# Shaping a minibinder for a uracil-DNA glycosylase-like protein

The target is a Spirochaetales protein containing a uracil-DNA glycosylase-like domain, and the sequence here may cover only one domain. Its site spans helices and loops, mixing nonpolar side chains with polar and charged ones.

Target sequence: MNNSQWNIFLQFRDEFKNLCNQWSQFSNELYPLQKESAKDTPDYNLETSIVYNKAYDEVQKTDKISFIVIGDNPGKEEQLSSNQKYLVGQSGRIAEGFFRRNPELSTDFRKNVLILNKTPVHTAKTVQLKYILKNGSKEIVELVNESQKKMAQLAFELHNGLYSNAEDGFPELWLVGYSELKKNGIFNGYRNELKKQYEGYSSWNKVFVYQHFSMNRFIVDLNEFRKNNNLPLKKCLEEIGGIHKNEIFSS

Starting minibinder: PPGLNPDDYDDSELDYIRRFLSAAYEQYPMAKLRAMTTAQLLRVAYDAFDSDPDYAEFIKEAQAQRGK

Predicted starting complex, target first:
Amino acid sequence: MNNSQWNIFLQFRDEFKNLCNQWSQFSNELYPLQKESAKDTPDYNLETSIVYNKAYDEVQKTDKISFIVIGDNPGKEEQLSSNQKYLVGQSGRIAEGFFRRNPELSTDFRKNVLILNKTPVHTAKTVQLKYILKNGSKEIVELVNESQKKMAQLAFELHNGLYSNAEDGFPELWLVGYSELKKNGIFNGYRNELKKQYEGYSSWNKVFVYQHFSMNRFIVDLNEFRKNNNLPLKKCLEEIGGIHKNEIFSS
Amino acid sequence: PPGLNPDDYDDSELDYIRRFLSAAYEQYPMAKLRAMTTAQLLRVAYDAFDSDPDYAEFIKEAQAQRGK
């Protein structure tokens, strides 16, 4: 990253770290809700209610950032005190494998990608956020909704800032998993705030939407598109990512 | 959630589910998946999705394999 990009990243990291510290003050109230939301799931060590991504503390100024990947929220592996990093579970292994098998993207998933979520609020499955929104106090419901709004603002500021200070059209922003971005989805508030932030900015042209990595849904969707499209991988990604973007954000 | 009733599936539909789980996850080789009851298999598949709409779409794909 150049000096301007590095300062934008540092501002993002400091602001997000501060927000996670503020939201973590509600951990004693969140923990019972998160545990109950997972009652039909095998027991796991619930250690962290609000997950900051410690991978941001390992980012170096010399790193090129080619992609910003937006997942849903931190799962079982991400919230472990031994990890506290985003996309380190099964979905993260699938994503890492995709970039490794496609060297034409010139991207190390752990070094050249900044990984965000739509909220740092942990649940074992994203759908369990519905339990928290239904059964949480007014303050907890406000926290979950406000965290989505803040994450959308931070994602825009980071992406637009890095993109506007680059000459090569990078980074791209990838929204991975879009079923809950639809009307009445859990992340409806995130979608609306994100669209609002990008109004009037050319960085919007580098926002793409993809299927989730879990169960190879991203890979299968891409490969089905490629069956009928003899294009370079990068062009296939732009086309399918643009199709899903229009499905989510066209009014 | 819809799609968790073991009685709603034939072998072709269950094999579709097994193939996707084994392709996606190293801890689920086909031998392990075939040793599961149908109820266990459907729970594993459901838990692999973060959202109910994504699971429902996948189950529709699996059910399209019926009788194959």
């Amino acid at each position: 990253m150049n000096n301007s990009q590095w300062n934008i990243f540092l501002q993002f990291r400091d602001e997000f770290k501060n927000l996670c510290n503020q939201w973590s003050q509600f951990s004693n109230e969140l923990y019972p809700l998160q545990k109950e939301s997972a009652k039909d799931t095998p027991d796991y060590n619930l250690e962290t209610s609000i997950v900051y991504n410690k991978a941001y503390d390992e980012v170096q100024k010399t790193d090129k950032i080619s992609f910003i990947v937006i997942g849903d929220n931190p799962g079982k592996e991400e919230q472990l005190s031994s990890n506290q990093k985003y996309l380190v579970g099964q979905s993260g292994r699938i994503a890492e494998g995709f970039f490794r098998r496609n060297p034409e993207l010139s991207t190390d998933f752990r070094k050249n990608v900044l990984i965000l979520n739509k909220t740092p609020v942990h649940t074992a499955k994203t759908v369990q956020l519905k339990y928290i929104l239904k059964n949480g106090s007014k303050e907890i419901v406000e926290l979950v909704n406000e965290s989505q709004k803040k994450m959308a603002q931070l994602a825009f500021e980071l992406h637009n800032g890095l993109y506007s200070n680059a000459e090569d059209g990078f980074p791209e922003l990838w929204l991975v998993g879009y079923s809950e971005l639809k009307k009445n989805g859990i992340f409806n508030g995130y979608r609306n705030e994100l669209k609002k932030q990008y109004e009037g900015y050319s960085s919007w042209n580098k926002v793409f939407v993809y299927q989730h990595f879990s169960m190879n849904r991203f890979i299968v969707d891409l490969n089905e598109f490629r069956k009928n499209n003899n294009l370079p991988l990068k062009k296939c990604l732009e086309e399918i990512g643009g199709i899903h973007k229009n499905e989510i954000f066209s009014s | 959630p819809p799609g968790l009733n073991p009685d709603d599936y034939d072998d072709s539909e269950l094999d579709y589910i097994r193939r996707f789980l084994s392709a996606a996850y190293e801890q689920y080789p086909m031998a392990k998946l075939r040793a599961m009851t149908t109820a266990q298999l459907l729970r594993v598949a459901y838990d692999a999705f973060d959202s109910d709409p994504d699971y429902a779409e996948f189950i529709k794909e699996a059910q399209a394999q019926r009788g194959k």

The binder has 68 residues, so any higher number belongs to the target, as in the loop residue Met215 and its helical neighbour Arg217. Every swap is made in the binder, and each mutant is built from and compared with the working design, the best one so far. All structures and binding outcomes here are computed predictions rather than measurements.

## Aromatic side chains and their neighbours

Binder Phe49 lies in a loop, with its ring against Met215 and Arg217 and a backbone hydrogen bond to Lys125. What does swapping Phe49 to Ile do?

Prediction: The swap is very harmful, leaving no reliable bound arrangement. Isoleucine is also nonpolar, so the ring's reach and flat shape probably matter.

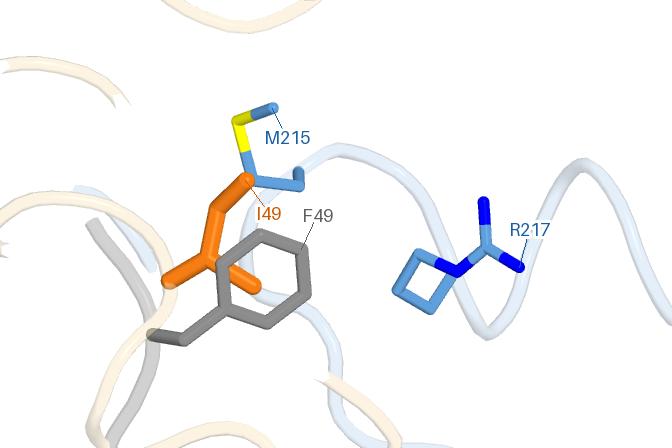
Phe49 to Ile is overlaid on the earlier pose near Met215 and Arg217, with the old side chain gray, the new one orange and target residues blue. Throughout, dashed lines are the polar contacts of just the one model drawn; a bond that most other predictions lack is treated as absent in the text.

Binder Phe20 touches Val220, while Tyr25 rests against Gln90, Ile94 and Met215 and hydrogen-bonds to the Met215 backbone. What if Phe20 to Glu and Tyr25 to Arg accompany Phe49 to Tyr?

Prediction: Together they do great harm, and the binder cannot be placed with confidence. Three aromatic positions change at once, so none can be singled out.

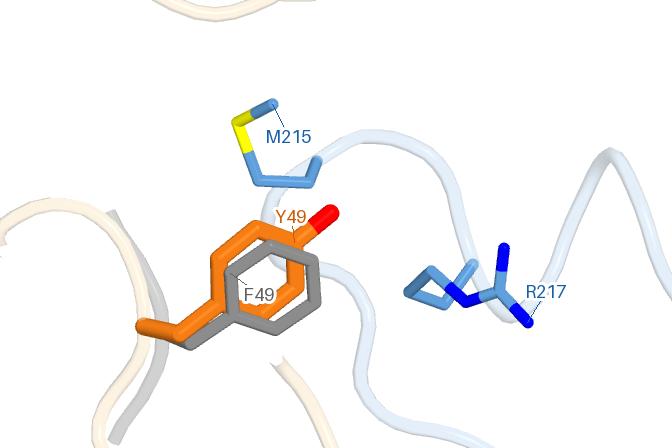
Phe49 to Tyr is shown with target Met215 and Arg217.

Lysine offers a flexible chain and a positive tip. How does Tyr25 to Lys fare in the loop facing Gln90, Ile94 and Met215?

Prediction: This mutant is very harmful and yields no convincing complex. A charged chain is probably a poor substitute for a ring on this partly nonpolar patch.

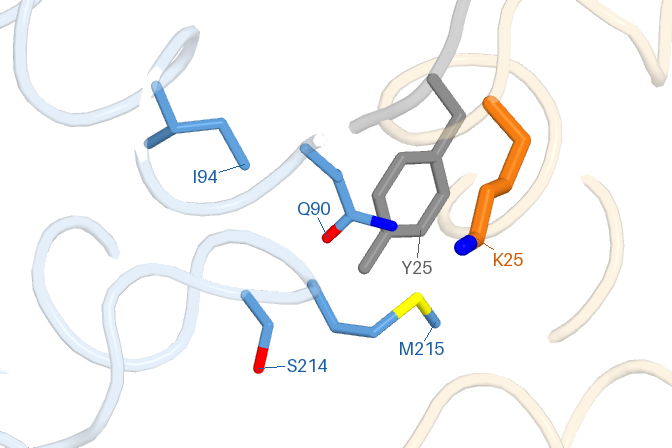
Tyr25 to Lys appears among target Gln90, Ile94, Ser214 and Met215.

Nearby, binder loop residue Gln27 only grazes Gln90. What follows from Gln27 to Gly?

Prediction: The swap is harmful, and the binding position becomes uncertain. So faint a contact hardly explains this, though glycine may loosen the loop that carries Tyr25.

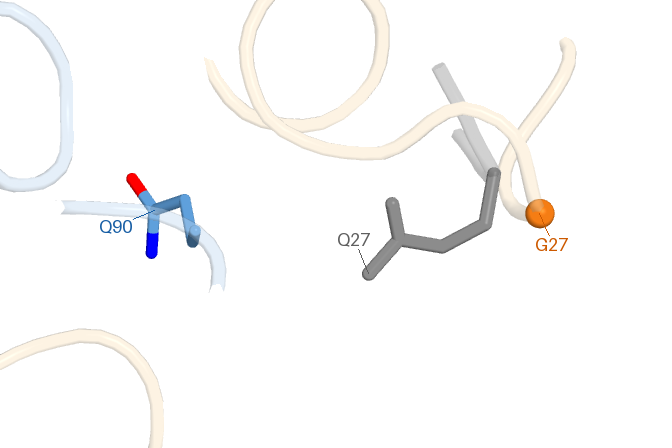
Gln27 to Gly is drawn beside target Gln90.

## The first helix and the surface around Met215

Phe20 sits in the binder's first helix, against Val220. What happens with Phe20 to Glu alone?

Prediction: It is helpful, and this mutant becomes the working design. Glu20 forms a salt bridge with Arg217, and binder Ala23 gains a backbone hydrogen bond to Asn216. Pairing opposite charges appears to be worth more here than the old nonpolar contact. The earlier triple mutant containing Glu20 therefore probably suffered from its other swaps.

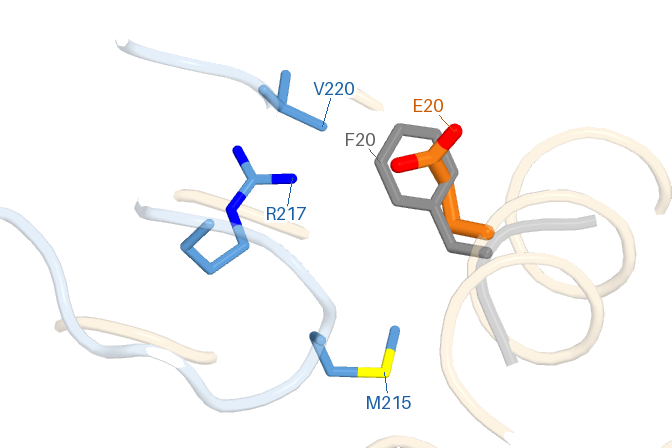
Phe20 to Glu is shown with target Met215, Arg217 and Val220.

Ala23 now bonds to Asn216. In the binder's fourth helix, Pro53 brushes Ser179 and Glu180, and Phe58 leans on Met215 and Arg217. What comes of combining Ala23 to Tyr, Pro53 to Ser and Phe58 to Leu?

Prediction: The combination is very harmful, with no dependable docking. Crowding at position 23 or loss of the ring at 58 could be responsible, but the effects cannot be separated.

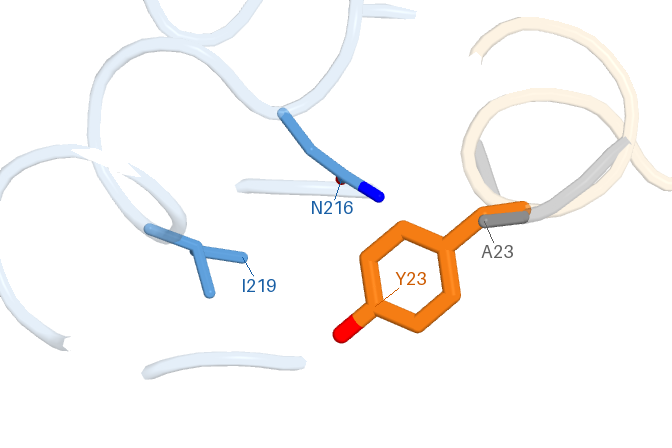
Ala23 to Tyr is overlaid on the earlier pose near target Asn216 and Ile219.

Tyr25 still spans Gln90, Ile94 and Met215. How does a smaller ring fare, with Tyr25 to His?

Prediction: The swap is harmless but brings no clear gain, so Tyr25 stays. His25 keeps only the Gln90 contact, while binder Ala24 gains a backbone hydrogen bond to Gln90 that may offset the losses. Given the lysine result, this position seems to prefer a largely uncharged ring.

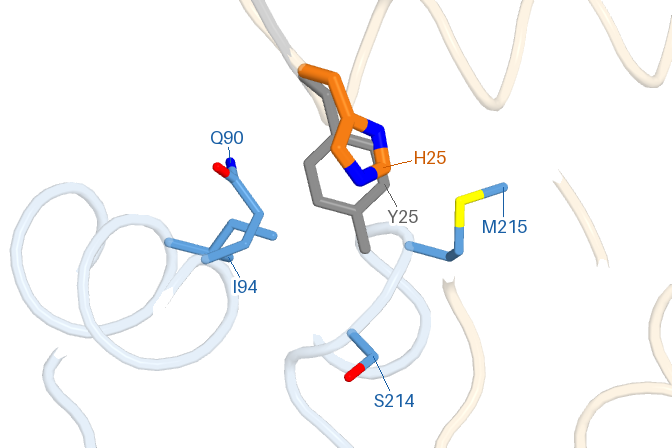
Tyr25 to His appears among target Gln90, Ile94, Ser214 and Met215.

Binder Leu21 and Phe49 both touch Met215, and Glu61 forms a salt bridge with Arg217. What do Leu21 to Lys, Phe49 to Val and Glu61 to Lys do together?

Prediction: They are severely harmful, and no trustworthy complex emerges. Valine may share isoleucine's shortcomings at position 49, and either lysine could add to the damage.

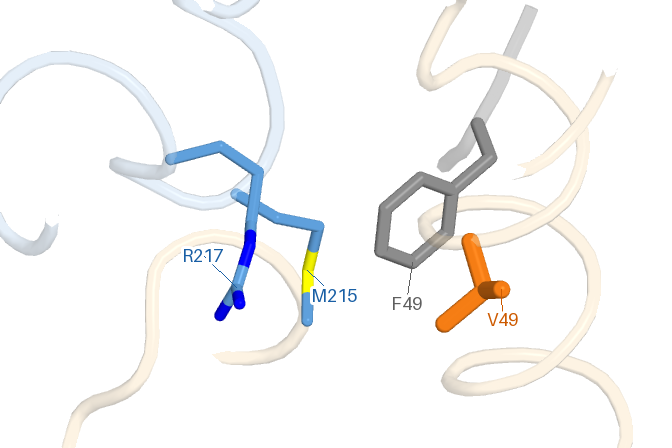
Phe49 to Val is overlaid on the earlier pose beside target Met215 and Arg217.

Like Leu21, Ala48 in the binder's third helix contacts Met215, while Asp54 in the fourth hydrogen-bonds to Ser179. What about Leu21 to Glu, Ala48 to Leu and Asp54 to Pro?

Prediction: The harm is large, and the binder has no settled placement. Charge beside methionine, extra bulk and a proline unable to make aspartate's side-chain hydrogen bonds are all plausible causes.

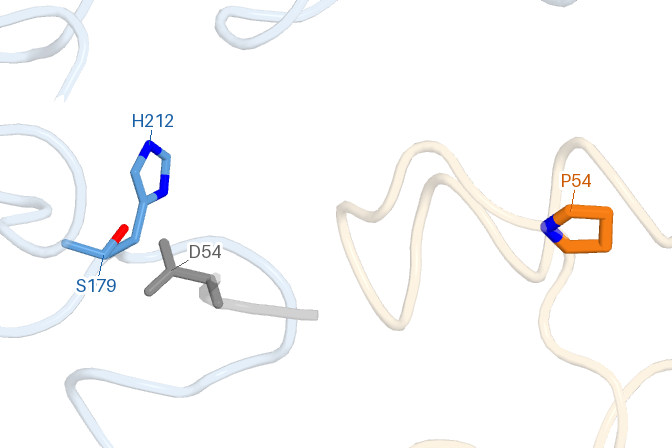
Asp54 to Pro is overlaid on the earlier pose near target Ser179 and His212.

## The fourth helix and Arg217

The ring of binder Phe58 lies against Met215 and Arg217. What does adding a hydroxyl, through Phe58 to Tyr, change?

Prediction: This small addition is very harmful, leaving the bound arrangement unresolved. The hydroxyl may lack either room or a hydrogen-bonding partner.

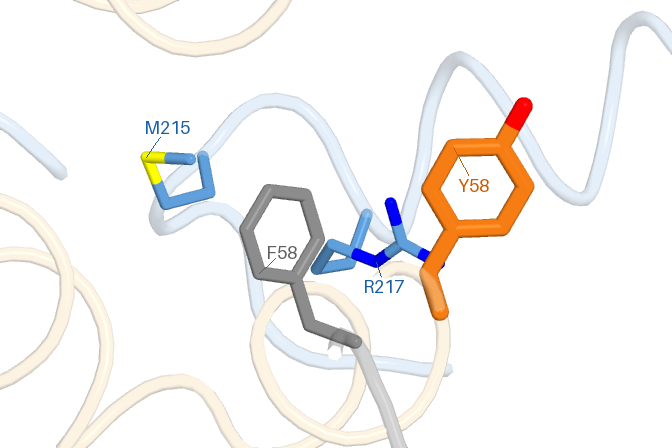
Phe58 to Tyr is overlaid on the earlier pose with target Met215 and Arg217.

One helical turn along, Glu61 pairs with Arg217. What is the effect of Glu61 to Lys by itself?

Prediction: Reversing the charge is highly harmful and gives no credible docking. The likely reason is that attraction to Arg217 turns into repulsion.

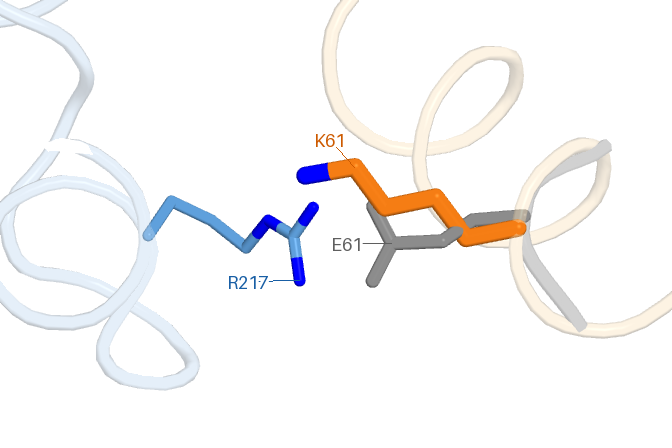
Glu61 to Lys is overlaid on the earlier pose beside target Arg217.

## From Met215 to the Lys125 loop

Back in the first helix, Leu21 rests on Met215. How does Leu21 to Ile, which moves the side chain's branch point, turn out?

Prediction: The swap is helpful and joins the working design. Ile21 touches the same methionine, so the contacts do not explain the gain, although a closer fit is possible.

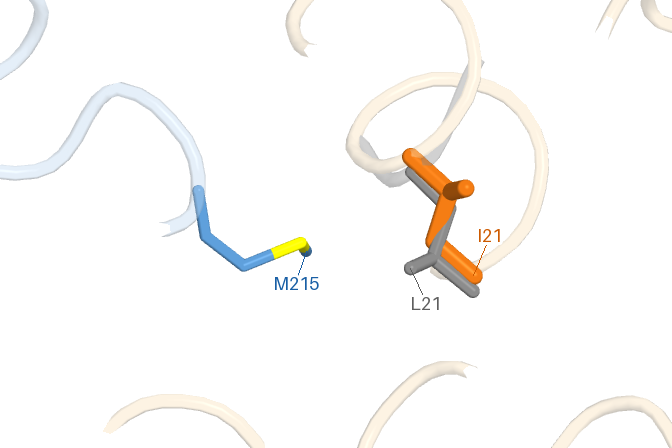
Leu21 to Ile is drawn against target Met215.

Binder loop residue Asp50 hydrogen-bonds to His212 and pairs its backbone with those of Thr126 and Val127, but lies near the similarly charged Asp72. Pro53 touches Ser179, and Asp15 in the first helix has no steady target contact. What results from Asp15 to Glu, Asp50 to Glu and Pro53 to Leu?

Prediction: The set is helpful, and all three swaps carry forward. Glu50 hydrogen-bonds to the side chain and backbone of Thr126, keeps the Val127 backbone bond and rests against His212. Leu53 touches Ser179, binder Ser51 switches its hydrogen bond from Ser179 to Glu180, and Glu15 still makes no lasting contact. Relief of the repulsion from Asp72 may contribute, but no swap can be credited alone.

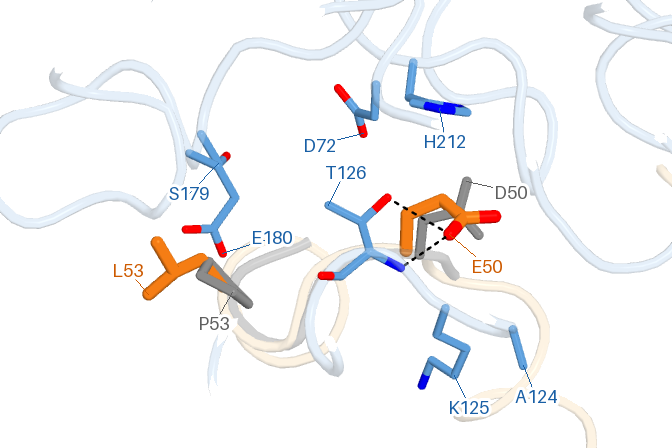
Asp50 to Glu and Pro53 to Leu are shown with target residues including Asp72, Thr126, Ser179, Glu180 and His212.

Binder Tyr46 and Phe49 make backbone hydrogen bonds to Lys125, while Asp47 skims target Pro42 and Lys125. What if Tyr46 to Ile and Asp47 to Thr, both in the third helix, join Phe49 to Ile?

Prediction: This mutant is very harmful, with no reliable binding position. Ile49 was damaging alone and may be explanation enough, which leaves the other swaps hard to judge.

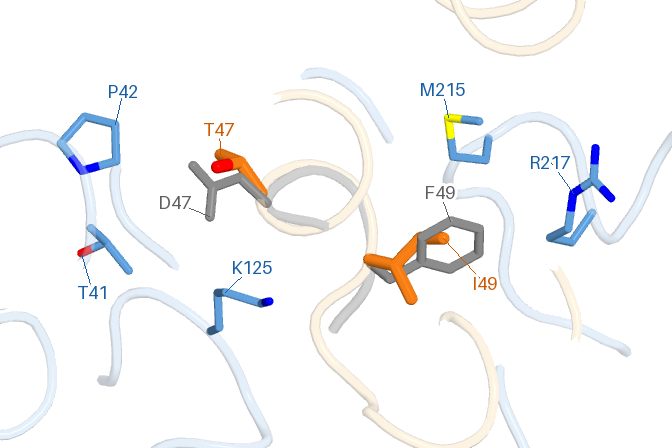
Phe49 to Ile and Asp47 to Thr are overlaid on the earlier pose near target Thr41, Pro42, Lys125, Met215 and Arg217.

## Packing against Met215 and Ser179

Ala24, in the binder's first helix, nestles against Met215 and Asn216. What does lengthening it, with Ala24 to Met, do?

Prediction: Great harm follows, and the complex is no longer well defined. There is probably little room beyond alanine's methyl group.

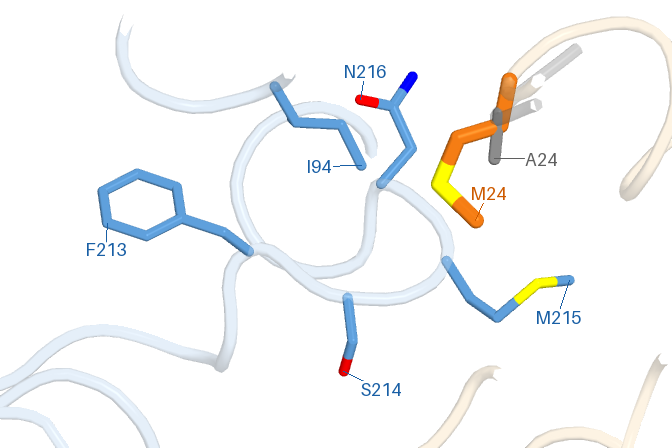
Ala24 to Met appears among target Ile94, Phe213, Ser214, Met215 and Asn216.

Leucine is branched and shorter than methionine. How does Ala24 to Leu fare against the same Met215 and Asn216?

Prediction: It too is very harmful and lacks a convincing bound arrangement. Two differently shaped nonpolar residues give the same result, suggesting that size is the problem.

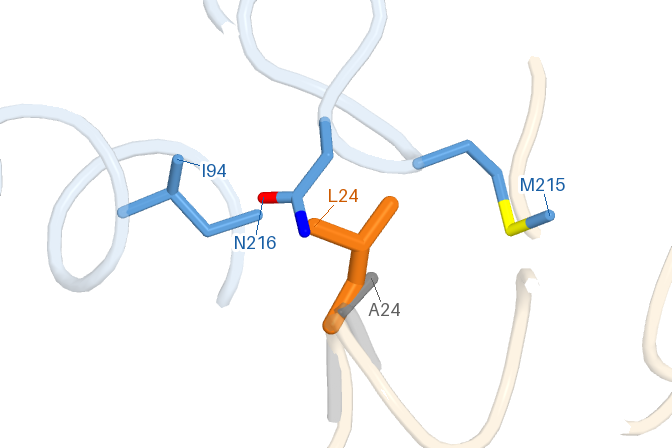
Ala24 to Leu is overlaid on the earlier pose near target Ile94, Met215 and Asn216.

Binder Ala48 also touches Met215. What happens with the larger, polar side chain of Ala48 to Asn?

Prediction: The swap is harmless, with little net change, and Ala48 is retained. Asn48 keeps the Met215 contact, and binder Gln27 gains a hydrogen bond to Gln90. This position seems to have some room to spare.

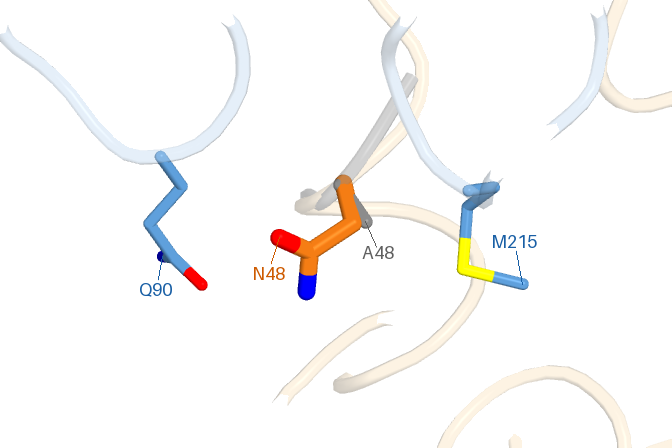
Ala48 to Asn is shown with target Gln90 and Met215.

Binder Leu53 lies against Ser179. What does the more flexible side chain of Leu53 to Met bring?

Prediction: The effect is neutral, so the working design keeps Leu53. Met53 reaches Glu180 as well as Ser179, but the added contact apparently counts for little.

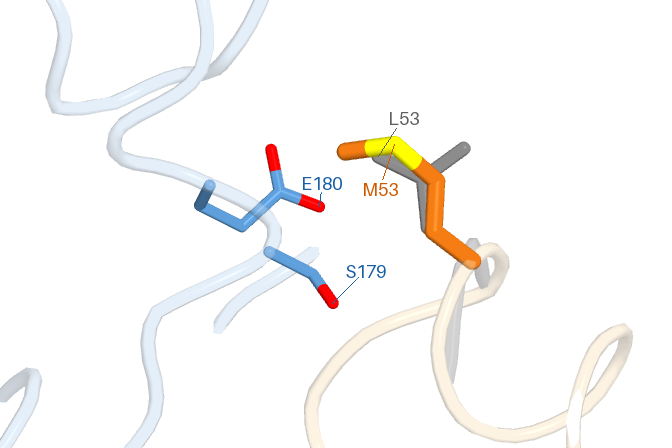
Leu53 to Met is drawn beside target Ser179 and Glu180.

## The whole interface

The best design carries Asp15 to Glu, Phe20 to Glu, Leu21 to Ile, Asp50 to Glu and Pro53 to Leu. It is predicted to be far better than the start, with a confidently modelled interface.

Final sequence: PPGLNPDDYDDSELEYIRREISAAYEQYPMAKLRAMTTAQLLRVAYDAFESDLDYAEFIKEAQAQRGK

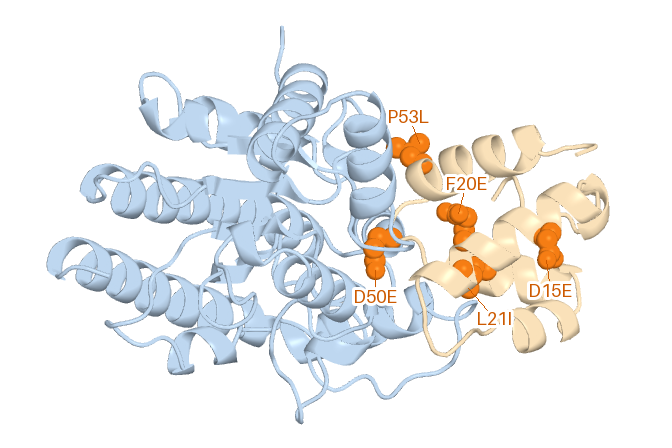
The final complex shows the target in pale blue and the binder in pale orange, with side chains that differ from the start as orange spheres.

The predictions favor a binder that surrounds target Met215 with closely fitted side chains: isoleucine at 21, alanine at 24, phenylalanine at 49 and 58, and a tyrosine or histidine ring at 25. They also favor glutamates at 20 and 61 to pair with Arg217. Across the site, Glu50 bonds to Thr126 and Val127, though its benefit is seen only alongside other swaps, and Ser51 and Asp54 supply hydrogen bonds to Glu180 and Ser179. Position 48 accepts alanine or asparagine, and 53 accepts leucine or methionine.

The same predictions argue against bulk at 24, lysine at 25 or 61, glycine at 27, a branched aliphatic residue at 49 and a hydroxyl on the ring at 58.